Biochemist: The target is ribonuclease VapC from Pseudonocardiaceae.

Target sequence: MIESVVDSSAILELFTAAQPSRGLRTRFLASGNAAPALLDAEVAHVLRRMARRGELSEQDAHDTLMDIRDSPISRSPHQPLVPRVWELRGSVTAYDAMYIALAEALDVPLLTCDAKLAGSNGHNAKIELFAQD

Starting antibody Fv, with each chain numbered sequentially: VH: QVQLVQSGAEVKKPGSSVKVSCKASGGTSKVRDIHWVRQAPGQGLEWMGGIMLRILYADYNQRFKGRVTITADESTSTAYMELSSLRSEDTAVYYCARVVYAPNLNKVLLYWGQGTLVTVSS VL: DIVMTQTPLSLSVTPGQPASISCRSSQSLLTITGVNALHWYLQKPGQSPQLLIYFASTRASGVPDRFSGSGSGTDFTLKISRVEAEDVGVYYCMQDFQLPYTFGQGTKLEIK

In silico complex, binder last:
């Protein structure tokens, strides 16, 4: 069963950090994970940027994106989440709201490495913050 | 040139376990996935499972019902396959194979190790 | 599990003649993007398997053009236009469309 929602910062920490947070890896491997389908676009955007900056080779960025595609993350469609995303528009970005709405709907925590998201208000999601290296 | 080198042949008794290693080297890209395929004498190929080295995530063929454990050490590009509660029908050559991610391609088992013969006999 | 069925299981061919091997899957291997998750391997005597054809029709690097793959969905064919002595071995089709990955039974190719 799905026990957490993961955002792009958590996934990028797992797949690109030299020494990923051990707590995050353990949590991710222990149970099922979900994310809105936009996760794949967000990680592709970041990986492209990292490759352009020389932080990863073009081949490593490509392969990392394929690894994320094939990882055990259940992708959820956006359409059922849109009404809640709109309700949250005064508090968080629509991108963040997709993750928050999914976590609320599944009644599971949202795992993130983004301190701004972890500090967000105006919603009912439980957010767990993991340190970045 | 990509190379997968496996540990040497083993003779085991029924009920024991075996751990086969597979070390990958060479090539221009990091080793991402290692898969294990076995071949009983005179028979075909059977996929056992695979591991994504980046996060140490493993998938298994349910036919082995928790008897197989696949682990890895990303720092040495080495994967391990452990098969427990050995039976005589587990006598086989065990291959590791490396996945390649090429542009516009999913996983392909392109490079194979030399194979490791495991003989289970009393 | 997706069952992969190869025919024939054994094939004896005069050098220079064509050979054809069929692989049928118990369900479609065609992905939403139009790619077939079907691959062909050759295992020469005493050797590890080697990739010949991936995604039904693409030859792996270094594979001679006398090898060709075709088919889509559930029916796939490997053809050798002119069999040579070095082609002896067992040919396997394999699907990685879904877990568990499965192989056909193998087709043994021999020279008459």
């Amino acid at each position: 069963m799905i026990e957490s929602v993961v955002d792009s910062s958590a996934i990028l920490e797992l797949f690109t950090a030299a020494q990923p947070s051990r707590g995050l890896r353990t949590r991710f491997l222990a149970s099922g994970n979900a994310a809105p389908a936009l996760l794949d676009a967000e990680v592709a955007h970041v990986l492209r940027r990292m490759a352009r900056r020389g932080e990863l080779s073009e081949q490593d960025a490509h392969d990392t994106l394929m690894d994320i595609r094939d990882s055990p993350i259940s992708r959820s469609p956006h359409q059922p989440l849109v009404p809640r995303v709109w309700e949250l528009r005064g508090s968080v970005t629509a991108y963040d709201a997709m993750y928050i709405a999914l976590a609320e709907a599944l009644d599971v925590p949202l795992l993130t490495c983004d301190a701004k998201l972890a500090g967000s208000n105006g919603h009912n999601a439980k957010i767990e913050l993991f340190a970045q290296d | 040139q990509v190379q997968l080198v496996q540990s040497g042949a083993e003779v085991k008794k029924p009920g024991s376990s075996v751990k086969v290693s597979c070390k990958a080297s060479g090539g221009t890209s990091k080793v991402r996935d290692i898969h294990w395929v076995r071949q009983a004498p005179g028979q075909g190929l059977e996929w056992m499972g695979g591991i994504m080295l980046r996060i140490l995530y493993a998938d298994y063929n349910q036919r082995f019902k928790g008897r197989v454990t696949i682990t890895a050490d990303e720092s040495t590009s080495t994967a391990y396959m452990e098969l427990s509660s050995l039976r005589s029908e587990d006598t086989a050559v065990y291959y590791c194979a490396r996945v390649v991610y090429a542009p516009n391609l999913n996983k392909v088992l392109l490079y194979w190790g030399q194979g490791t013969l495991v003989t289970v006999s009393s | 599990d997706i069952v992969m069925t190869q025919t024939p299981l054994s094939l004896s061919v005069t050098p220079g003649q064509p050979a054809s091997i069929s692989c049928r899957s118990s369900q479609s291997l065609l992905t939403i993007t139009g790619v077939n998750a079907l691959h062909w391997y050759l295992q020469k005597p005493g050797q590890s398997p080697q990739l010949l054809i991936y995604f039904a029709s693409t030859r792996a690097s270094g594979v001679p053009d006398r090898f060709s793959g075709s088919g889509s969905g559930t029916d796939f064919t490997l053809k050798i236009s002119r069999v040579e002595a070095e082609d002896v071995g067992v040919y396997y089709c394999m699907q990685d469309f879904q877990l568990p990955y499965t192989f056909g039974q193998g087709t043994k190719l021999e020279i008459k």

Structural biologist: All structures and binding outcomes here are computed predictions, not measurements.

Biochemist: Does VH R32G/L56K retain, exceed or fall short of the starting design's binding?

Structural biologist: It is predicted to fall far short. VH R32, in CDR-H1, forms salt bridges with target D60, D63 and D67 and a hydrogen bond to T64, while VH L56, in CDR-H2, grazes target R25 and L29. The candidate cannot be placed reliably on the target. Glycine removes a charge suited to that acidic patch, and lysine may be repelled by target R25, but their effects cannot be separated.

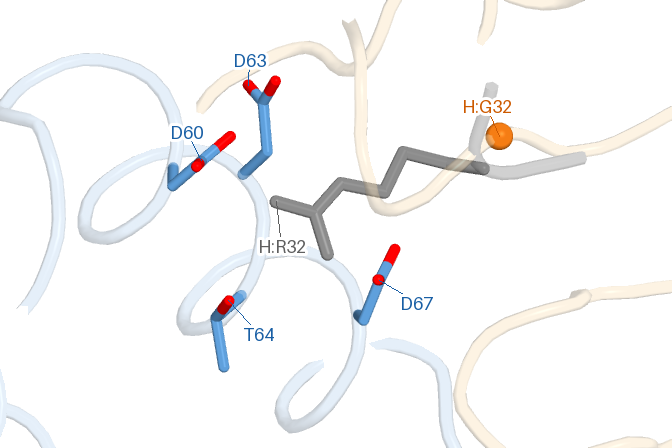
VH R32G laid onto the starting pose near target D60, D63, T64 and D67, with the old side chain gray, the new residue orange and target residues blue. Throughout, dashed lines are the polar contacts of just the one model drawn; some don't hold up in repeat predictions, and the text doesn't count them.

Biochemist: Does VH Y57R leave affinity intact?

Structural biologist: No, predicted affinity drops sharply. This CDR-H2 tyrosine rests against target L29 and P72, and with arginine no dependable binding arrangement emerges. A flexible, charged side chain is probably a poor substitute for a ring on that nonpolar surface.

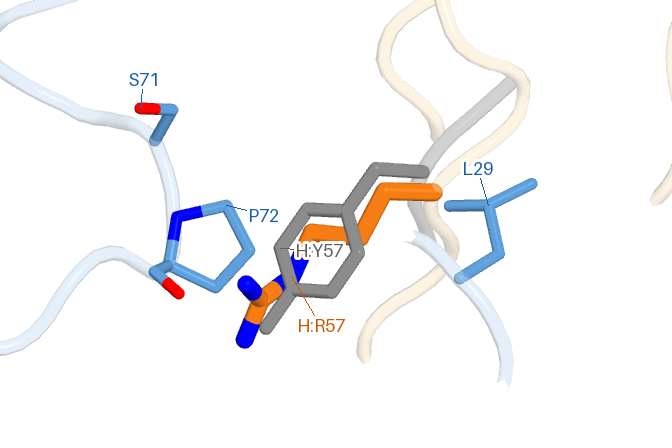
VH Y57R beside target L29, S71 and P72.

Biochemist: Up, down or flat: how does VH Y57M affect binding?

Structural biologist: Down, in the prediction. Methionine still contacts target L29 and P72. Elsewhere, VH Y101 gains a hydrogen bond to the backbone of target D67, and VH M52 loses contact with target D70. A nonpolar chain seems to suit this spot better than arginine, though it lacks tyrosine's broad, rigid face.

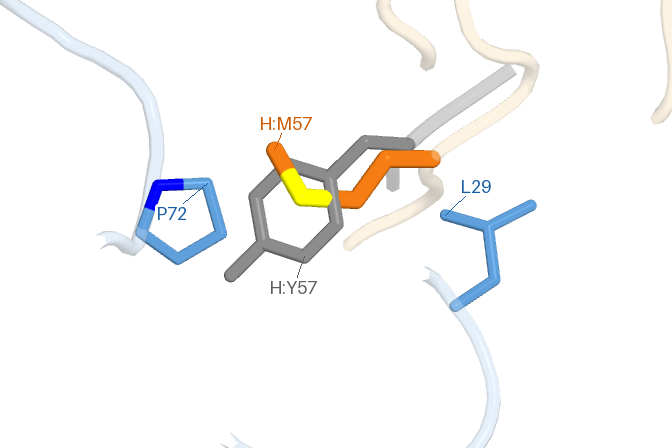
VH Y57M with target L29 and P72.

Biochemist: Is VH N106E expected to keep, gain or lose binding?

Structural biologist: It is expected to keep it. In CDR-H3, the asparagine's hydrogen bond to target R69 gives way to a glutamate salt bridge. The added attraction may be offset by the cost of drawing charged groups out of water. The starting design remains the current lead.

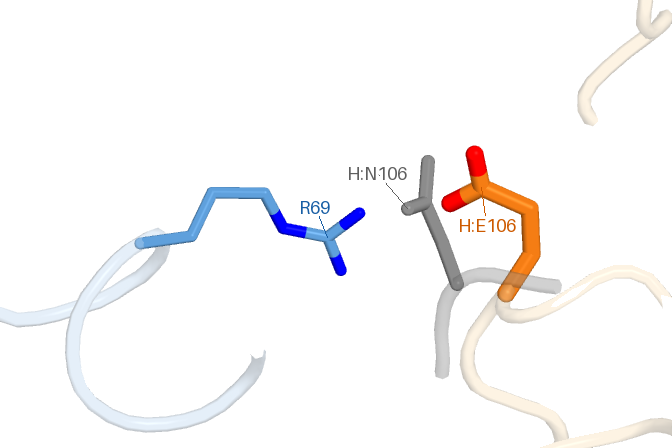
VH N106E beside target R69.

Biochemist: Does VH R54H sacrifice binding strength?

Structural biologist: Yes, a great deal of predicted strength is lost. VH R54, in CDR-H2, lies against target F15 and hydrogen-bonds to its backbone. The histidine candidate yields no trustworthy complex, so its contacts are unknown. Histidine may be too short to supply both the packing and the hydrogen bond.

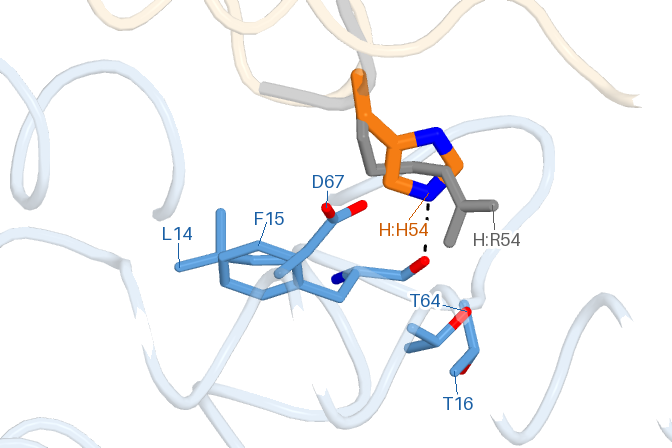
VH R54H among target L14, F15, T16, T64 and D67.

Biochemist: If we make VH Y101F, do we lose affinity?

Structural biologist: No, computed affinity is kept. This CDR-H3 tyrosine lies against target D63 and M66 and hydrogen-bonds to D67. Phenylalanine gives up that bond but keeps the packing and extends it to target H62. Meanwhile VH K107 gains a salt bridge to target D67, and VH R32 loses one to target D60. The hydroxyl appears dispensable, but the mutation is not carried forward.

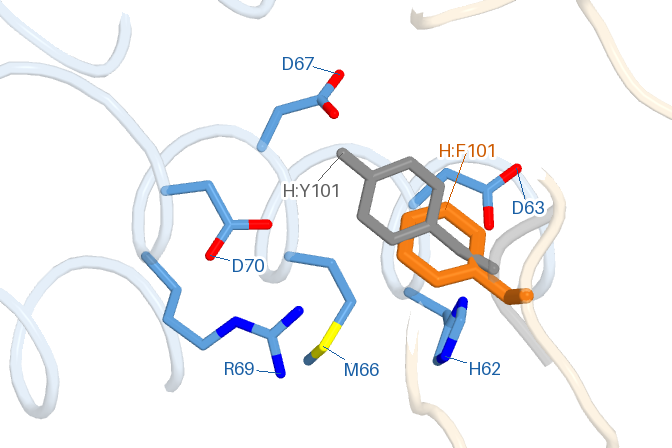
VH Y101F with target H62, D63, M66 and D67.

Biochemist: Does VH A102Y match, exceed or fall short of the current lead's binding?

Structural biologist: It is predicted to roughly match it. The alanine, in CDR-H3, makes a backbone hydrogen bond to target H62, whereas tyrosine only brushes that residue. The large ring seems to find little to grip, and alanine stays.

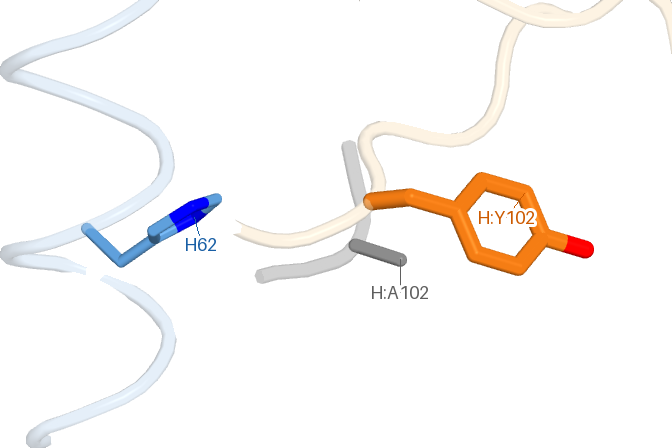
VH A102Y beside target H62.

Biochemist: Is affinity intact after VH I55D/P103V?

Structural biologist: No, modelled affinity falls steeply. VH I55, in CDR-H2, sits against target F15, and VH P103, in CDR-H3, skims target H62. The candidate has no convincing placement on the target. Burying an aspartate against phenylalanine would plausibly be costly, but replacing proline could also alter the loop, so neither mutation takes the blame alone.

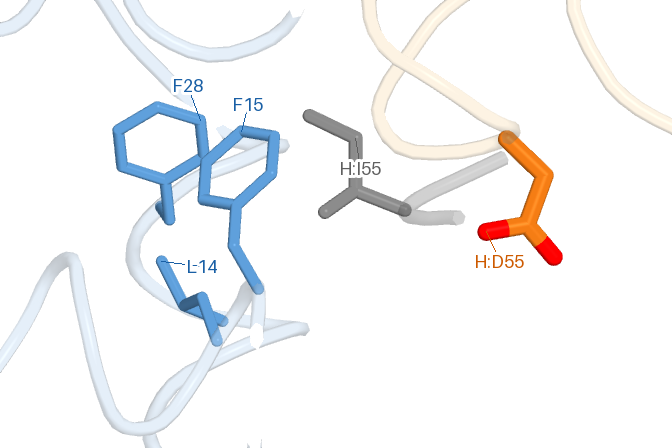
VH I55D laid onto the starting pose near target L14, F15 and F28.

Biochemist: Does binding go up, go down or stay flat with VH L56W?

Structural biologist: Predicted binding goes down. Leucine only just reaches target R25 and L29, while tryptophan packs against L29. That added contact does not explain the loss, though such a bulky ring may be awkward to accommodate in CDR-H2.

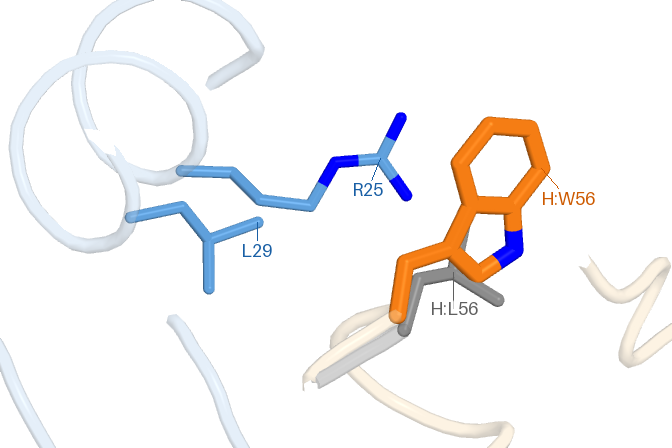
VH L56W with target R25 and L29.

Biochemist: Should we expect VH L105G to keep, gain or lose binding?

Structural biologist: It is expected to gain. The leucine, in CDR-H3, makes only glancing contact with target M66, whereas glycine forms a backbone hydrogen bond to target R69. Glycine can adopt backbone angles that other residues resist, which may let the loop turn toward the arginine. This candidate becomes the current lead.

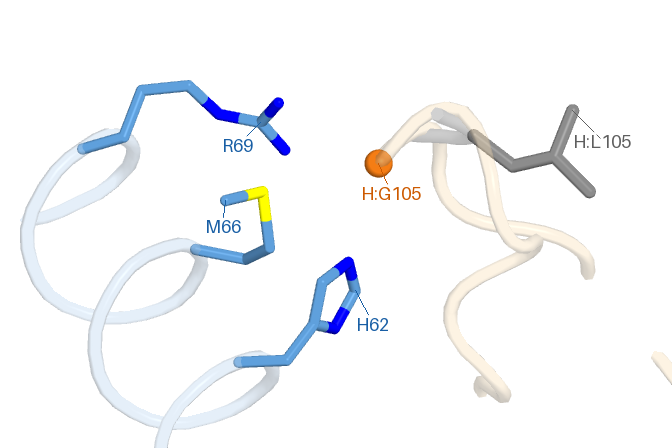
VH L105G with target H62, M66 and R69.

Biochemist: Does adding VL A37L/L99K sacrifice binding strength?

Structural biologist: No, predicted strength improves. Neither VL position 37, in CDR-L1, nor VL position 99, in CDR-L3, touches the target consistently before or after. The differences appear in VH: K30 gains contact with target D60, Y57 with target L29, and P103 forms a backbone hydrogen bond to target H62, while VH K107 stops packing against target D70.

The effect is presumably indirect, perhaps through how VL supports the VH loops, and cannot be assigned to either mutation. Both join VH L105G in the current lead.

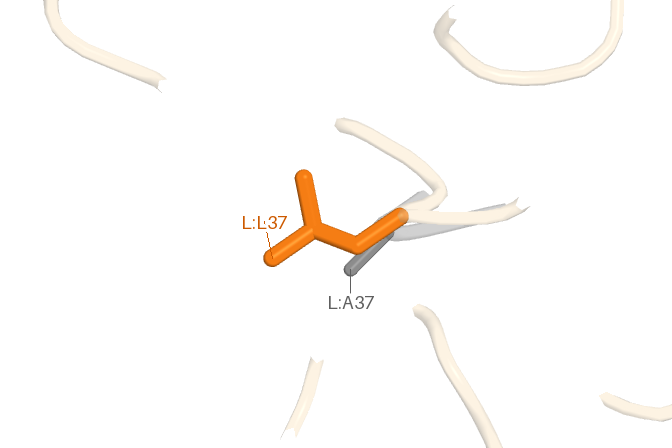
VL A37L, with no target residue close enough to be drawn.

Biochemist: If we make VH R32F, does affinity fall?

Structural biologist: No, computed affinity is about the same. Arginine's salt bridges to target D60, D63 and D67 disappear, along with its hydrogen bonds, and phenylalanine makes no lasting contact. However, VH S29 and the VH K30 backbone now hydrogen-bond to target D60, and VH V31 meets target D63. Farther away, VH M52 loses target F15, and VH R54 loses a hydrogen bond to the backbone of target L14.

Neighbours in CDR-H1 seem able to compensate, so even a well-connected residue can be replaceable. The current lead keeps arginine.

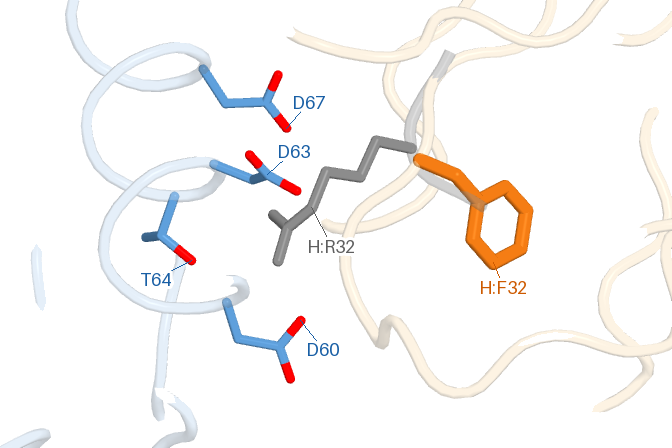
VH R32F near target D60, D63, T64 and D67.

Biochemist: Does VH M52F retain, exceed or fall short of the current lead's binding?

Structural biologist: It falls short in the prediction. This CDR-H2 methionine spans target F15, D67 and D70, and phenylalanine keeps only D70. VH K30 also stops packing against target D60, although VH D33 no longer lies near the like-charged target D67. A flexible chain probably follows this surface better than a rigid ring.

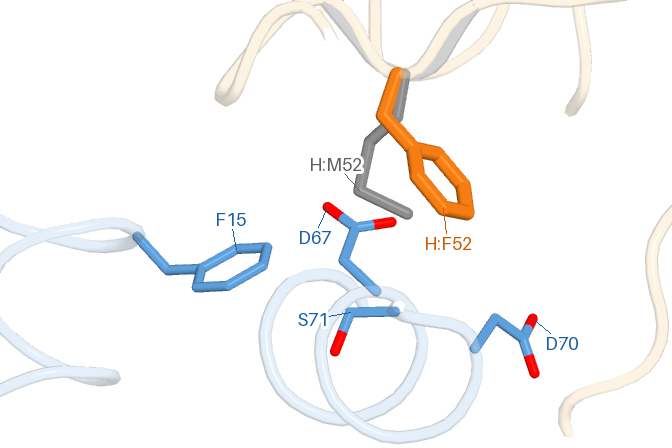
VH M52F among target F15, D67, D70 and S71.

Biochemist: Does VH Y57I leave affinity intact?

Structural biologist: No, predicted affinity drops. Isoleucine preserves the contacts with target L29 and P72, but VH K30 loses its packing against target D60, as does VH M52 against target F15. As with methionine, being nonpolar is apparently not enough. The tyrosine ring may help seat the surrounding interface.

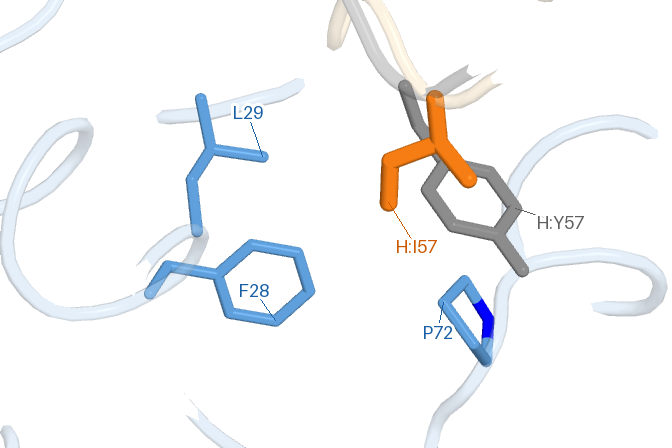
VH Y57I with target F28, L29 and P72.

Biochemist: Up, down or flat for VH P103Q?

Structural biologist: Predicted binding is flat. Proline's backbone hydrogen bond to target H62 is replaced by a faint glutamine contact. Together with VH A102Y, this suggests that bonding to target H62 contributes little. Proline stays.

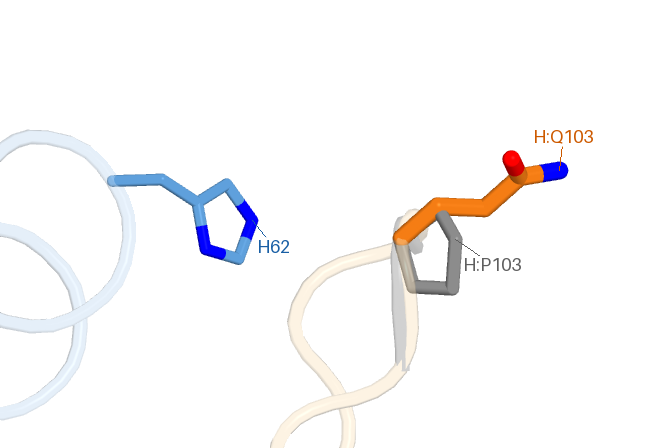
VH P103Q beside target H62.

Biochemist: Is VH S29H/M52F likely to keep, gain or lose binding?

Structural biologist: It is expected to lose binding. VH S29, in CDR-H1, has no stable target contact, and histidine reaches target Q59. Phenylalanine again keeps target D70 while giving up F15 and D67, with the same changes at VH K30 and D33. Since VH M52F alone is also unfavorable, it probably drives the loss, and the histidine does not rescue it.

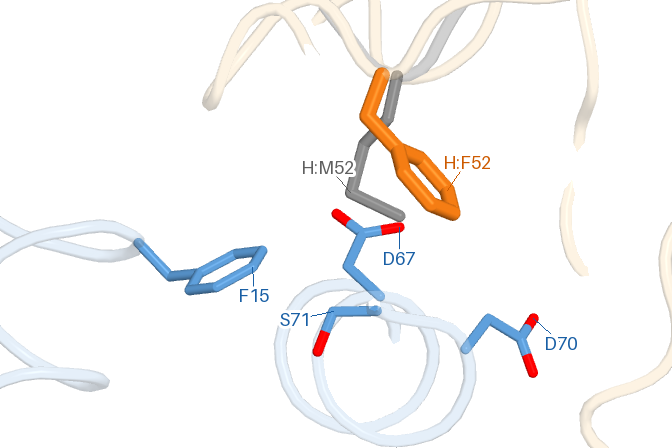
VH M52F in the S29H/M52F candidate, with target F15, D67, D70 and S71.

Biochemist: Does VH D33Q cost binding strength?

Structural biologist: No, modelled strength improves. The aspartate, in CDR-H1, holds a negative charge close to target D67. Neutral glutamine hydrogen-bonds to target D70 instead, probably exchanging repulsion for attraction. New packing appears between VH R32 and target D67, VH M52 and target S71, and VH K107 and target D70, although VH R32 loses its salt bridge to target D63. The mutation is carried forward.

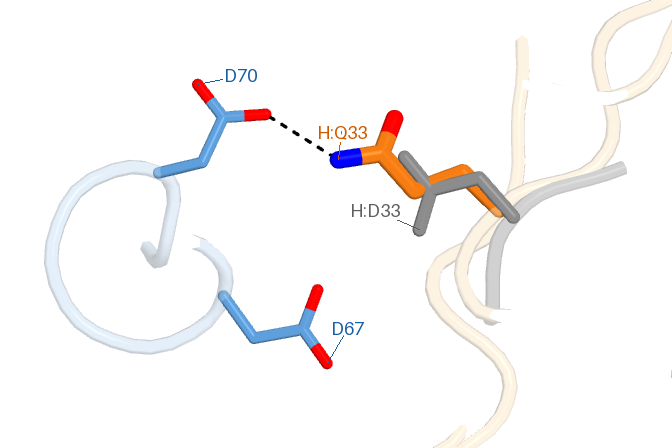
VH D33Q with target D67 and D70.

Biochemist: Which candidate is best overall?

Structural biologist: The one combining VH D33Q/L105G with VL A37L/L99K. It is predicted to bind far better than the starting design, and its interface is modelled with confidence.

Its sequence is: VH: QVQLVQSGAEVKKPGSSVKVSCKASGGTSKVRQIHWVRQAPGQGLEWMGGIMLRILYADYNQRFKGRVTITADESTSTAYMELSSLRSEDTAVYYCARVVYAPNGNKVLLYWGQGTLVTVSS VL: DIVMTQTPLSLSVTPGQPASISCRSSQSLLTITGVNLLHWYLQKPGQSPQLLIYFASTRASGVPDRFSGSGSGTDFTLKISRVEAEDVGVYYCMQDFQKPYTFGQGTKLEIK

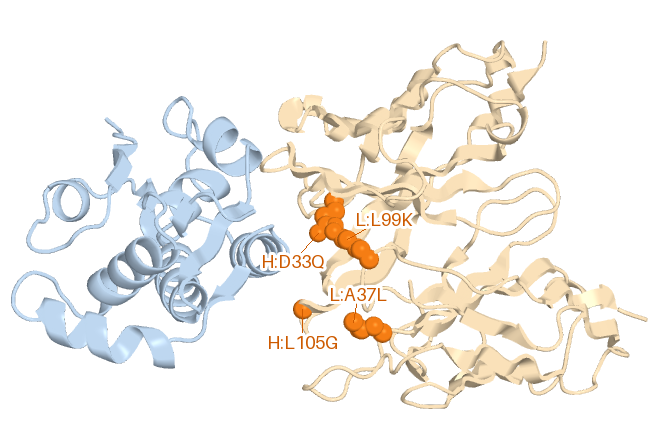
The whole final complex, with the target pale blue, the binder pale orange, and VH D33Q/L105G and VL A37L/L99K as orange spheres.

Biochemist: What does this target want from a binder?

Structural biologist: The predictions favor matching two kinds of surface. CDR-H2 covers the nonpolar one, with VH I55 against target L14, F15 and F28, and VH Y57 against target L29 and P72. Among the side chains compared, the preference is for flexible methionine at VH 52, long, hydrogen-bonding arginine at VH 54, modestly sized leucine at VH 56 and aromatic tyrosine at VH 57.

Along the acidic helix bearing target D60, D63, D67 and D70, they favor positive or neutral partners: VH K30, R32 and K107 form salt bridges, although R32 is replaceable, and VH Q33 supplies a hydrogen bond. Either tyrosine or phenylalanine serves at VH 101, and glycine at VH 105 offers its backbone to target R69. The paired VL mutations appear to help from outside the interface.

The predictions argue against a negative charge at VH 33, bulky rings at VH 52 or 56, histidine at VH 54, and replacing VH Y57, especially with arginine. Charges at VH 55 and 56 are also suspect, though that evidence comes only from paired mutations.